Engineer: One lysine stands out at this site, a long, charged side chain on a helix close to a phenylalanine. The target is an Actinomycetes FAS1 domain-containing protein, and the binder an antibody Fv with heavy (HC) and light (LC) chains.

Target sequence: MPTGPGSVSGMAKDPVYVAASNNPRLTTLTQALSGRMNPDVNLVDTVNKGQFTLFAPTDQAFAKLDPATMDRFKTDGAFLNSLLTYHLVNGQLTPAQVDGVHQTLDANTTLTVTGTADSLKVNEAAVTCGGISTANAQLYMIDTVLMPPPGP

Starting binder: VH: QVQLQQSGAEVKKPGESLKISCKGSGYTSTYYYIGWVRQMPGKGLEWMGIIYLYDSRTRYSPSFQGQVTISADKSISTAYMQWSSLKASDTAMYYCARELHFVLGISSKSSSDSKAIWGQGTMVTVSS VL: DIQMTQSPSTLSASVGDRVTITCRASQSINFFLAWYQQKPGKAPKLLIYQADSLESGVPSRFSGSESGTEFTLTISSLQPDDFATYYCQQALLGTITFGQGTKLEIK

Structure prediction before any mutation:
């Protein structure tokens, strides 16, 4: 998107939720973040208030999930909240900084970013567009929804 | 109503084992953390560790690593703390709390809940 | 790793007073700070979450604020029910640290 509110330059002016909500490929994520998917779960004020890195699954990434998982988001707010906070890392991490193991906002969980700035992966998810600066966060669009690892 | 019910007070001798419980009710999800907090008589609050009820992944405070075992049985919505050999210095009130480490995403406008819900506490007395 | 330095340890005040209690974090914790009230023999009660957000059912005389790594709990006009011990709590990234506590006593 070369121009307008959903473009890279347009997103740089906005808090991360506003930036994401103007991106036509992130409609499922923004519904999940805003209470539209589950009214018990609303992260909008939280993600706009702090300094974060957001790994943002595209609508195509969500489309890979089975229907039972999508139904569960709507009925189990704690499950949805845990999943959404797993996509958030504290601090704004640029492509030069994002490599490595990071704790997520889903307590006691980690994710691993590998590759070069041109070819990043978050766990097994490929970054399709990333290092997008917003007013308060770095945003990385990913092709697969990140699932918190199962416990021991 | 969402509640955490802790097991009753315990009077023990040094060297004995003990397992105390924290049972959740009023909701069906297992996707939440239970934290454990110690309060020694007349002292402040000390975080001991957390467990994710769904899969039992556990993190201990460095001060309590190796001192206690935190576990869970998600089928009955219950978290546990266990000592293999109690010391007199273990005399304290022990609280469990749900979502102690986060108040992200779950709104006070949602179906029931405070951002953090505490059990009533279990007093453990260890004396000769 | 993260130390929370809470001050003062004890505070004497009268009904109607404006009271402030401070916590300082040893490093940046974003807004992951909560304030709790505890009365003798009772579990702690959440007052403020995310540094400045008031928990449901908590009177509006309680407020929280942050500046850098310094966090403040304010009671604008102290009531008899407010005499208790107060704790700050940080909860960044799966670790939890409480401040040492502030006992608020009747003058």
């Amino acid at each position: 998107m070369p121009t307008g509110p959903g473009s890279v330059s347009g997103m740089a002016k906005d808090p991360v939720y506003v930036a994401a909500s103007n991106n036509p490929r992130l409609t499922t994520l923004t519904q999940a973040l805003s209470g539209r998917m589950n009214p018990d779960v609303n992260l909008v004020d939280t993600v706009n208030k702090g300094q974060f890195t957001l790994f943002a699954p595209t609508d195509q990434a969500f489309a890979k999930l089975d229907p039972a998982t999508m139904d569960r988001f709507k009925t189990d707010g704690a499950f949805l909240n845990s999943l959404l906070t797993y996509h958030l890392v504290n601090g704004q991490l640029t492509p030069a900084q994002v490599d490595g193991v990071h704790q997520t906002l889903d307590a006691n969980t980690t994710l691993t970013v590998t590759g070069t700035a041109d070819s990043l992966k978050v766990n097994e998810a490929a970054v399709t567009c990333g290092g997008i600066s917003t007013a308060n966060a770095q945003l990385y669009m990913i092709d697969t929804v990140l699932m918190p690892p199962p416990g021991p | 109503q969402v509640q955490l019910q802790q097991s009753g007070a315990e009077v023990k001798k040094p060297g004995e084992s003990l397992k105390i419980s924290c049972k959740g009710s009023g909701y069906t999800s297992t996707y939440y953390y239970i934290g454990w907090v110690r309060q020694m008589p007349g002292k402040g609050l000390e975080w001991m560790g957390i467990i994710y009820l769904y899969d039992s992944r556990t993190r201990y405070s460095p001060s309590f690593q190796g001192q206690v075992t935190i576990s869970a049985d998600k089928s009955i919505s219950t978290a546990y703390m266990q000592w293999s050999s109690l010391k007199a210095s273990d005399t304290a009130m022990y609280y469990c709390a749900r979502e102690l480490h986060f108040v992200l995403g779950i709104s006070s406008k949602s179906s029931s809940d405070s951002k953090a819900i505490w059990g009533q506490g279990t007093m453990v007395t260890v004396s000769s | 790793d993260i130390q929370m330095t809470q001050s003062p340890s004890t505070l004497s005040a009268s009904v109607g007073d404006r009271v402030t209690i401070t916590c300082r974090a040893s490093q940046s914790i974003n807004f992951f700070l909560a304030w709790y009230q505890q009365k003798p023999g009772k579990a702690p009660k959440l007052l403020i979450y995310q540094a400045d957000s008031l928990e449901s059912g908590v009177p509006s005389r309680f407020s929280g604020s942050e500046s850098g790594t310094e966090f403040t709990l304010t009671i604008s006009s102290l009531q008899p029910d407010d005499f208790a011990t107060y704790y700050c709590q940080q909860a960044l990234l799966g670790t939890i640290t409480f401040g040492q506590g502030t006992k608020l006593e009747i003058k």

Analyst: That is target Lys49, numbering each chain sequentially. All structures and outcomes here are computed, not measured. Each variant faces the baseline, the best design so far.

Engineer: What do HC Y33W and R59G do?

Analyst: They are predicted to diminish binding sharply. HC Tyr33, in CDR-H1, hydrogen-bonds to target Ala107's backbone, while HC Arg59 rests against target Asn108. No reliable pose emerges, perhaps because both holds on that loop change.

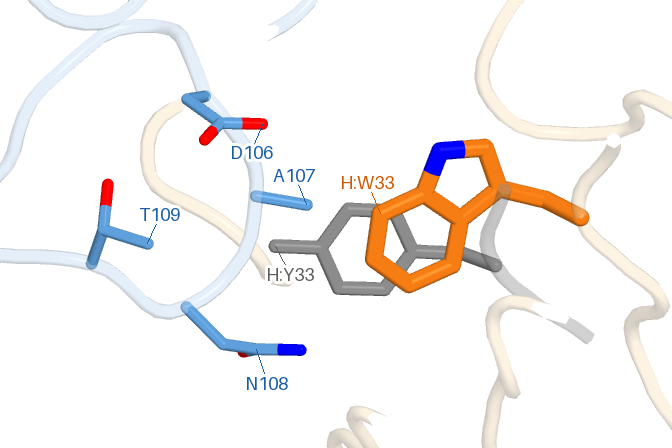
HC Y33W near target Asp106 to Thr109, with old side chains gray, new ones orange and target residues blue. Dashes in these pictures mark polar contacts in a single prediction; the text goes by what most predictions agree on, which may be fewer bonds.

Engineer: And HC Y33F with LC D52V?

Analyst: This variant underperforms in silico, with an uncertain pose. Phenylalanine lacks the hydroxyl for that backbone bond, and valine cannot replace LC Asp52's salt bridge to target Lys49. Either loss could matter.

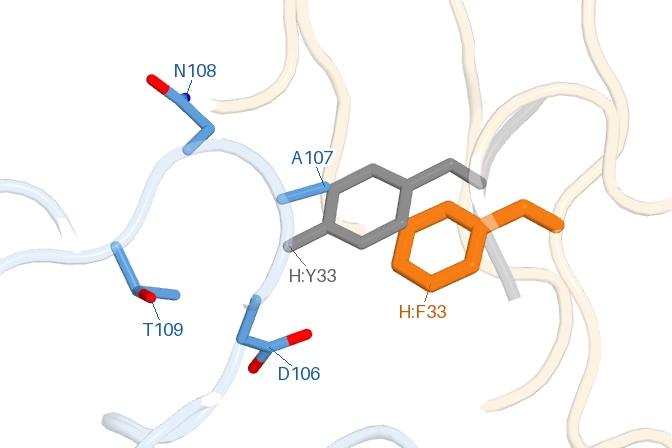
HC Y33F beside target Asp106 to Thr109.

Engineer: What about HC Y33F, Y52M and L104G?

Analyst: They underperform badly in silico. Besides that hydroxyl, the swaps remove HC Tyr52's hydrogen bond to target Ser82 and HC Leu104's packing against target Leu105. The model cannot place this variant dependably.

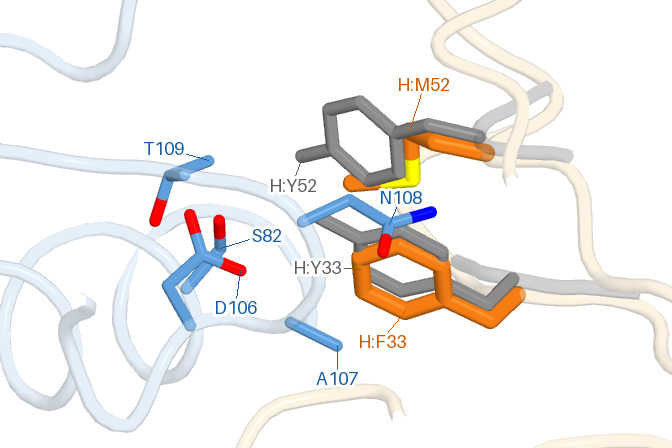
HC Y33F and Y52M with target Ser82 and Asp106 to Thr109.

Engineer: How do HC Y31R and Y33I fare?

Analyst: Predicted binding is essentially unchanged. HC Tyr31 touches target Arg72, Ala78 and Phe79; in a shifted pose, arginine instead pairs with target Asp40. HC Ile33 finds no steady partner, but new contacts with target Asp76 and Ser82 may compensate.

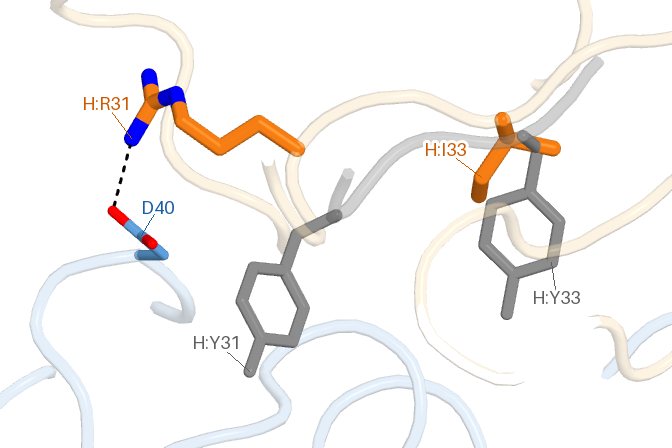
HC Y31R and Y33I with target Asp40, the old binder overlaid on the new pose.

Engineer: Suppose we make LC N30L and F31L, in CDR-L1?

Analyst: Predicted binding diminishes steeply, and no convincing pose forms. LC Asn30 hydrogen-bonds to target Asn90 and Gln51's backbone, which leucine's side chain cannot do. LC Phe31's ring, against target Thr46, Lys49, Gly50 and Phe52, also goes.

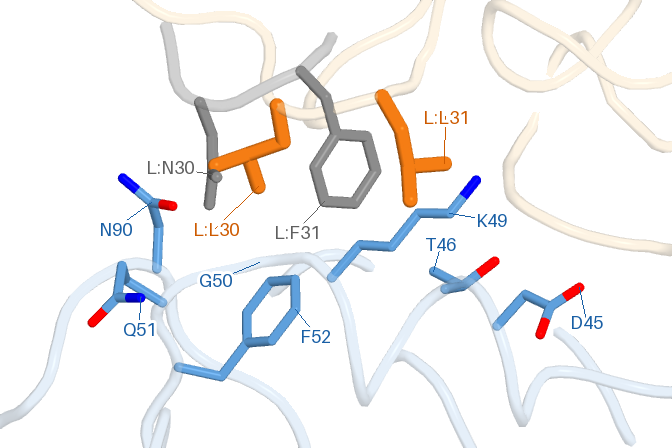
LC N30L and F31L near target Thr46, Lys49 to Phe52 and Asn90.

Engineer: And LC L93N with G94S, in CDR-L3?

Analyst: The pair underperforms in silico. Asparagine keeps leucine's contact with target Gln103, and serine meets target Asn108 more fully than glycine does, so the contacts don't explain the decline.

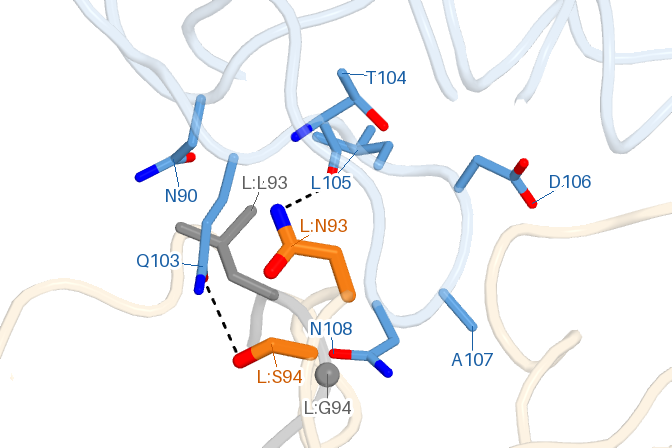
LC L93N and G94S along target Gln103 to Asn108.

Engineer: What happens with HC K109S and LC F31Q?

Analyst: They are predicted to boost binding, and both enter the baseline. Glutamine trades the ring's broad packing for a hydrogen bond to target Thr46's backbone, while still touching Lys49. HC position 109 has no steady contact either way, yet nearby CDR-H3 residues gain contacts with target Asp40, Gly77 and Asn81. Either swap could be responsible.

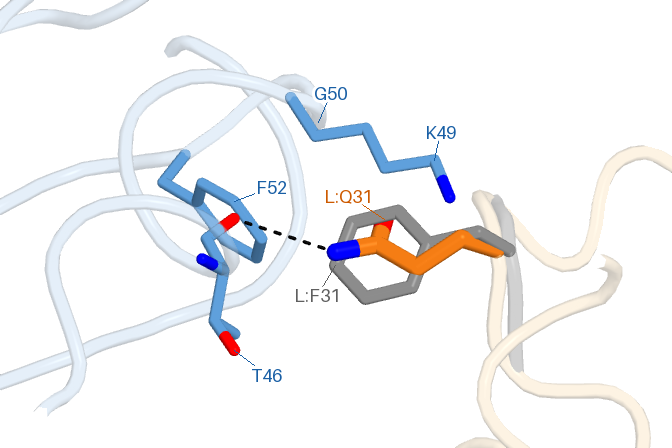
LC F31Q among target Thr46, Lys49, Gly50 and Phe52.

Engineer: How about HC G105A with LC Q31F and S53N?

Analyst: In silico, this variant underperforms by a wide margin. LC Phe31 recovers its packing but gives up the hydrogen bond. HC Gly105's backbone bonds to target Asn42 and Asn81 vanish, as do neighboring contacts with target Asp40 and Gly77. LC Asn53 only grazes target Lys49.

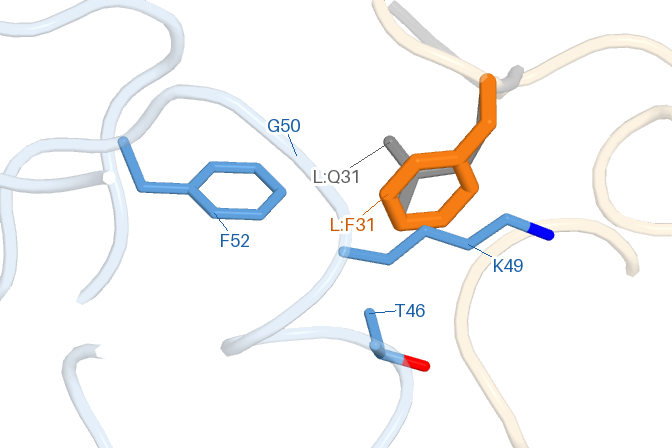
LC Q31F facing target Thr46, Lys49, Gly50 and Phe52.

Engineer: And HC G105A and S110G with LC Q31F?

Analyst: These are predicted to diminish binding greatly, leaving no trustworthy pose. HC Ser110 has no steady contact to lose, so suspicion falls on the two repeated swaps, though an added glycine could loosen CDR-H3.

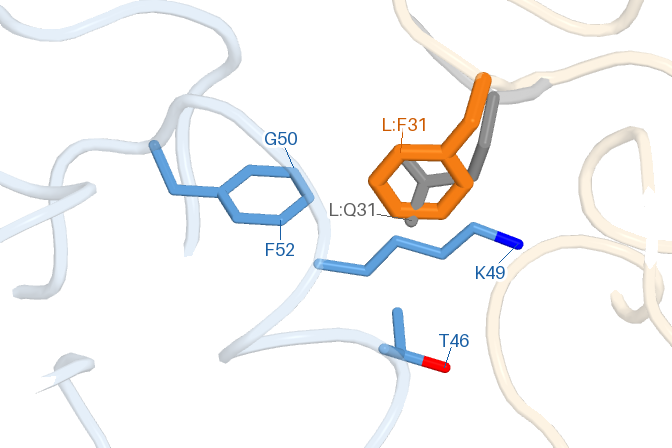
LC Q31F near target Thr46, Lys49, Gly50 and Phe52.

Engineer: What of HC G105Q with LC D52E and G94Q?

Analyst: The trio underperforms heavily in silico, its pose unresolved. Two glycines gain bulk, including the HC one bonded to target Asn42 and Asn81. Glutamate keeps the charge facing target Lys49 but lengthens its reach. No single cause stands out.

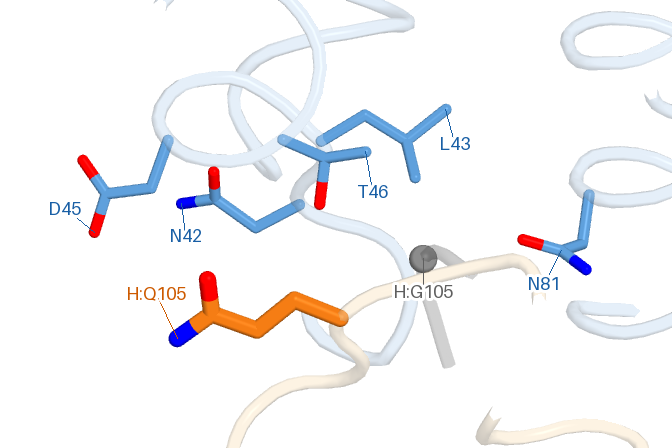
HC G105Q near target Asn42, Leu43, Asp45, Thr46 and Asn81.

Engineer: Now HC Y52R and G105A with LC S53N?

Analyst: This variant outperforms in silico, so all three swaps carry forward. In CDR-H2, Tyr52 by now only brushes target Ser82; arginine hydrogen-bonds to it and forms a salt bridge with target Asp106. HC Arg57 gains bonds to the backbones of target Asn108 and Pro149. HC Ala105 loses glycine's bonds and LC Asn53 hardly reaches the target, so arginine is the likeliest contributor, though never tested alone.

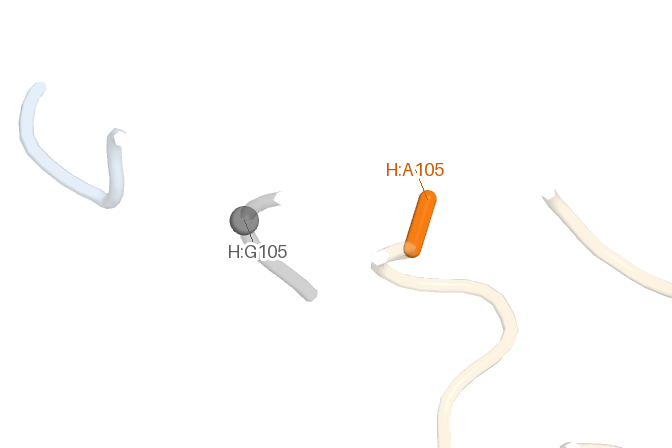
HC G105A, the old binder overlaid on the new pose, with no target residue near enough to draw.

Engineer: What do HC R52G and LC N30L give?

Analyst: Binding is predicted to diminish drastically, with no credible pose. Glycine cannot reach target Ser82 or Asp106, and leucine forfeits the hydrogen bonds to target Gln51 and Asn90, so both chains lose polar contacts.

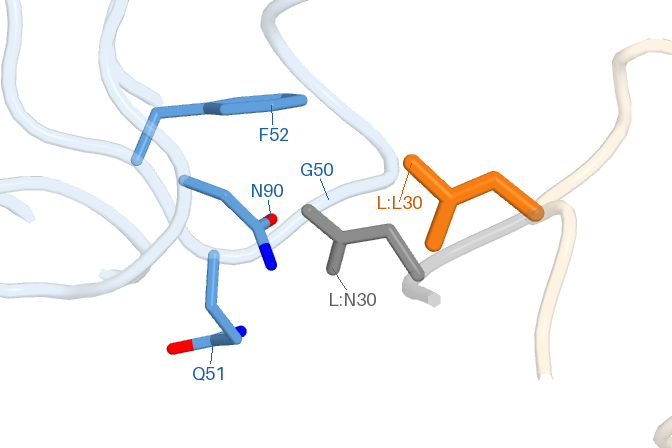
LC N30L beside target Gly50, Gln51, Phe52 and Asn90.

Engineer: And LC N30F with L93Y?

Analyst: They underperform severely in silico. LC Tyr93 improves on leucine's faint touch, packing against target Gln103 and Thr104 and hydrogen-bonding to Asn90. But LC Phe30 merely leans on target Asn90, losing both hydrogen bonds, and LC Gln31 loses its bond to target Thr46. Extra packing apparently cannot replace that network.

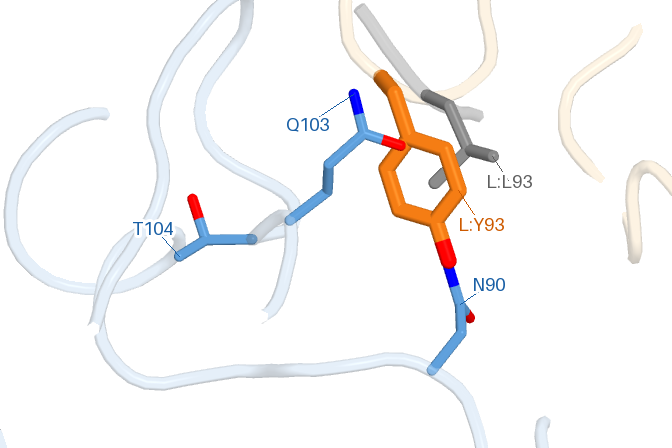
LC L93Y with target Asn90, Gln103 and Thr104.

Engineer: Where do HC Y33R, F102I and S108D land?

Analyst: About level in silico, so the baseline stays. HC Arg33 still touches target Ala107 and exchanges tyrosine's backbone bond for a salt bridge to Asp106, plausibly an even trade. The two CDR-H3 swaps shed only marginal contacts.

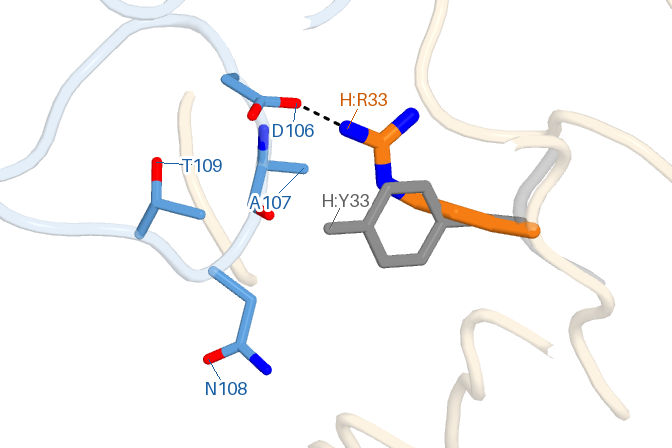
HC Y33R near target Asp106 to Thr109.

Engineer: How about HC S107N with LC F32Y and L92I?

Analyst: They are predicted to diminish binding. HC position 107 loses its backbone bond to target Asn42. LC Tyr32 keeps phenylalanine's contacts with target Phe52 and Leu105 but not Thr46, and LC Ile92 keeps target Asn90 but not Leu105. Small losses may add up.

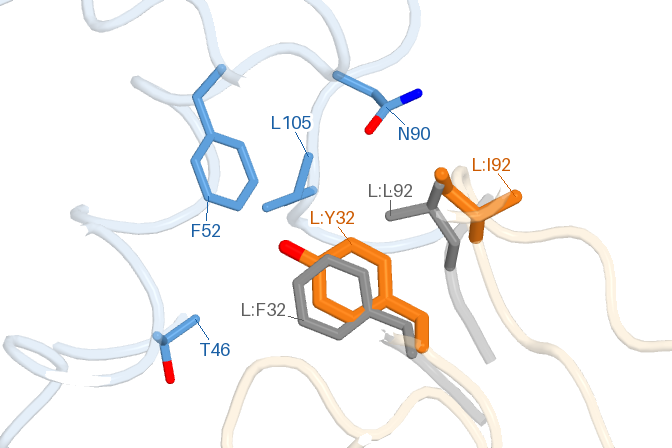
LC F32Y and L92I with target Thr46, Phe52, Asn90 and Leu105.

Engineer: And HC S29F with LC N30F and D52N?

Analyst: In silico they underperform dramatically, and the pose is unreliable. The swaps remove HC Ser29's hydrogen bond to target Asp76, LC Asn30's two bonds, and the charge pairing with target Lys49.

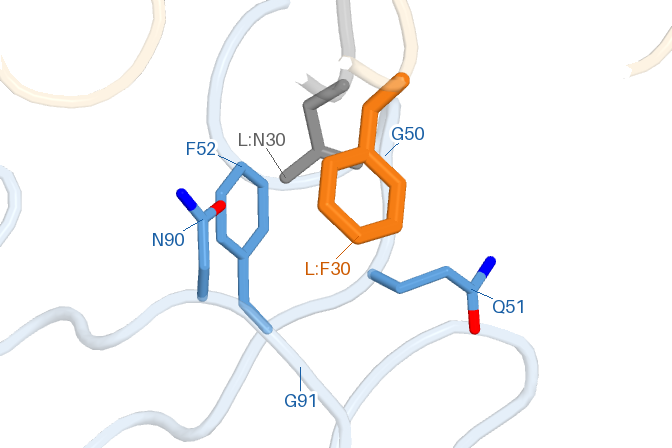
LC N30F near target Gly50 to Phe52, Asn90 and Gly91.

Engineer: What about HC Y31L and LC L93F?

Analyst: This pair underperforms in silico. LC Phe93 spreads over target Asn90 and Gln103 to Leu105, but HC Leu31 loses tyrosine's packing on target Arg72, Ala78 and Phe79. Neighboring bonds to target Asp76 and Ala107 disappear too, suggesting CDR-H1 loosens.

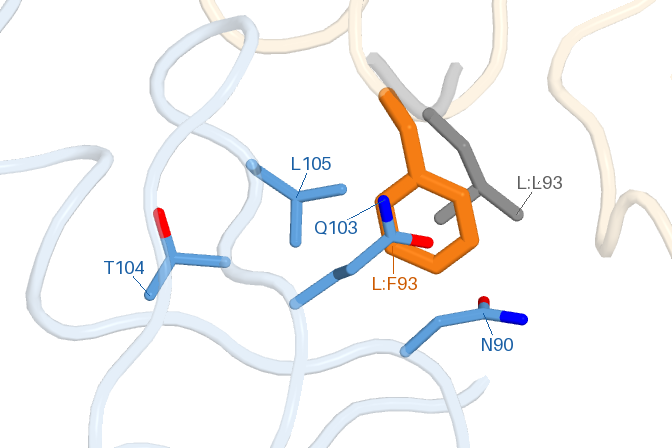
LC L93F against target Asn90 and Gln103 to Leu105.

Engineer: Which design comes out best overall?

Analyst: The one with HC Y52R, G105A and K109S plus LC F31Q and S53N. It far outperforms the start in silico, with a confidently modelled interface.

Final binder: VH: QVQLQQSGAEVKKPGESLKISCKGSGYTSTYYYIGWVRQMPGKGLEWMGIIRLYDSRTRYSPSFQGQVTISADKSISTAYMQWSSLKASDTAMYYCARELHFVLAISSSSSSDSKAIWGQGTMVTVSS VL: DIQMTQSPSTLSASVGDRVTITCRASQSINQFLAWYQQKPGKAPKLLIYQADNLESGVPSRFSGSESGTEFTLTISSLQPDDFATYYCQQALLGTITFGQGTKLEIK

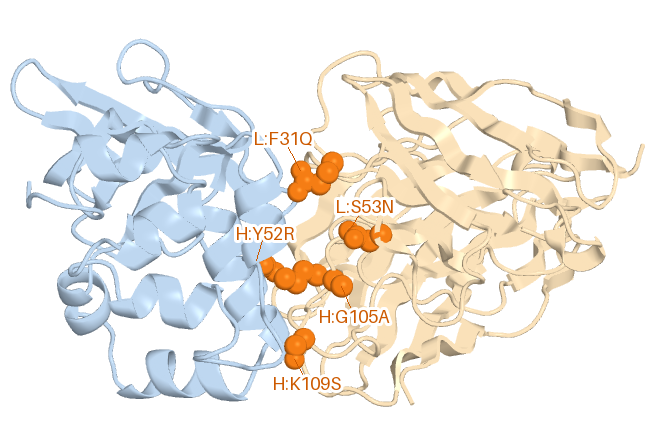
The final complex, target pale blue and binder pale orange, with side chains that differ from the start as orange spheres.

Engineer: So what does this target want?

Analyst: The predictions favor well-placed polar groups, although swaps always come in combination, so individual roles are inferred. On the LC, they favor Asn30 bonding to target Gln51 and Asn90, Gln31 to target Thr46's backbone, and Asp52 pairing with target Lys49. LC Phe32 and Leu92 supply hydrophobic cover for target Leu105.

On the HC, they favor Arg52 bridging target Ser82 and Asp106, Ser29 meeting target Asp76, and Tyr31's ring against target Arg72, Ala78 and Phe79. HC Tyr33 suits target Ala107, though variants with arginine or isoleucine there break even.

They disfavor hydrophobic replacements for LC Asn30, losing LC Asp52, and phenylalanine or tryptophan at HC position 33. Larger rings at LC position 93 add contact, yet neither variant carrying one improves predicted binding.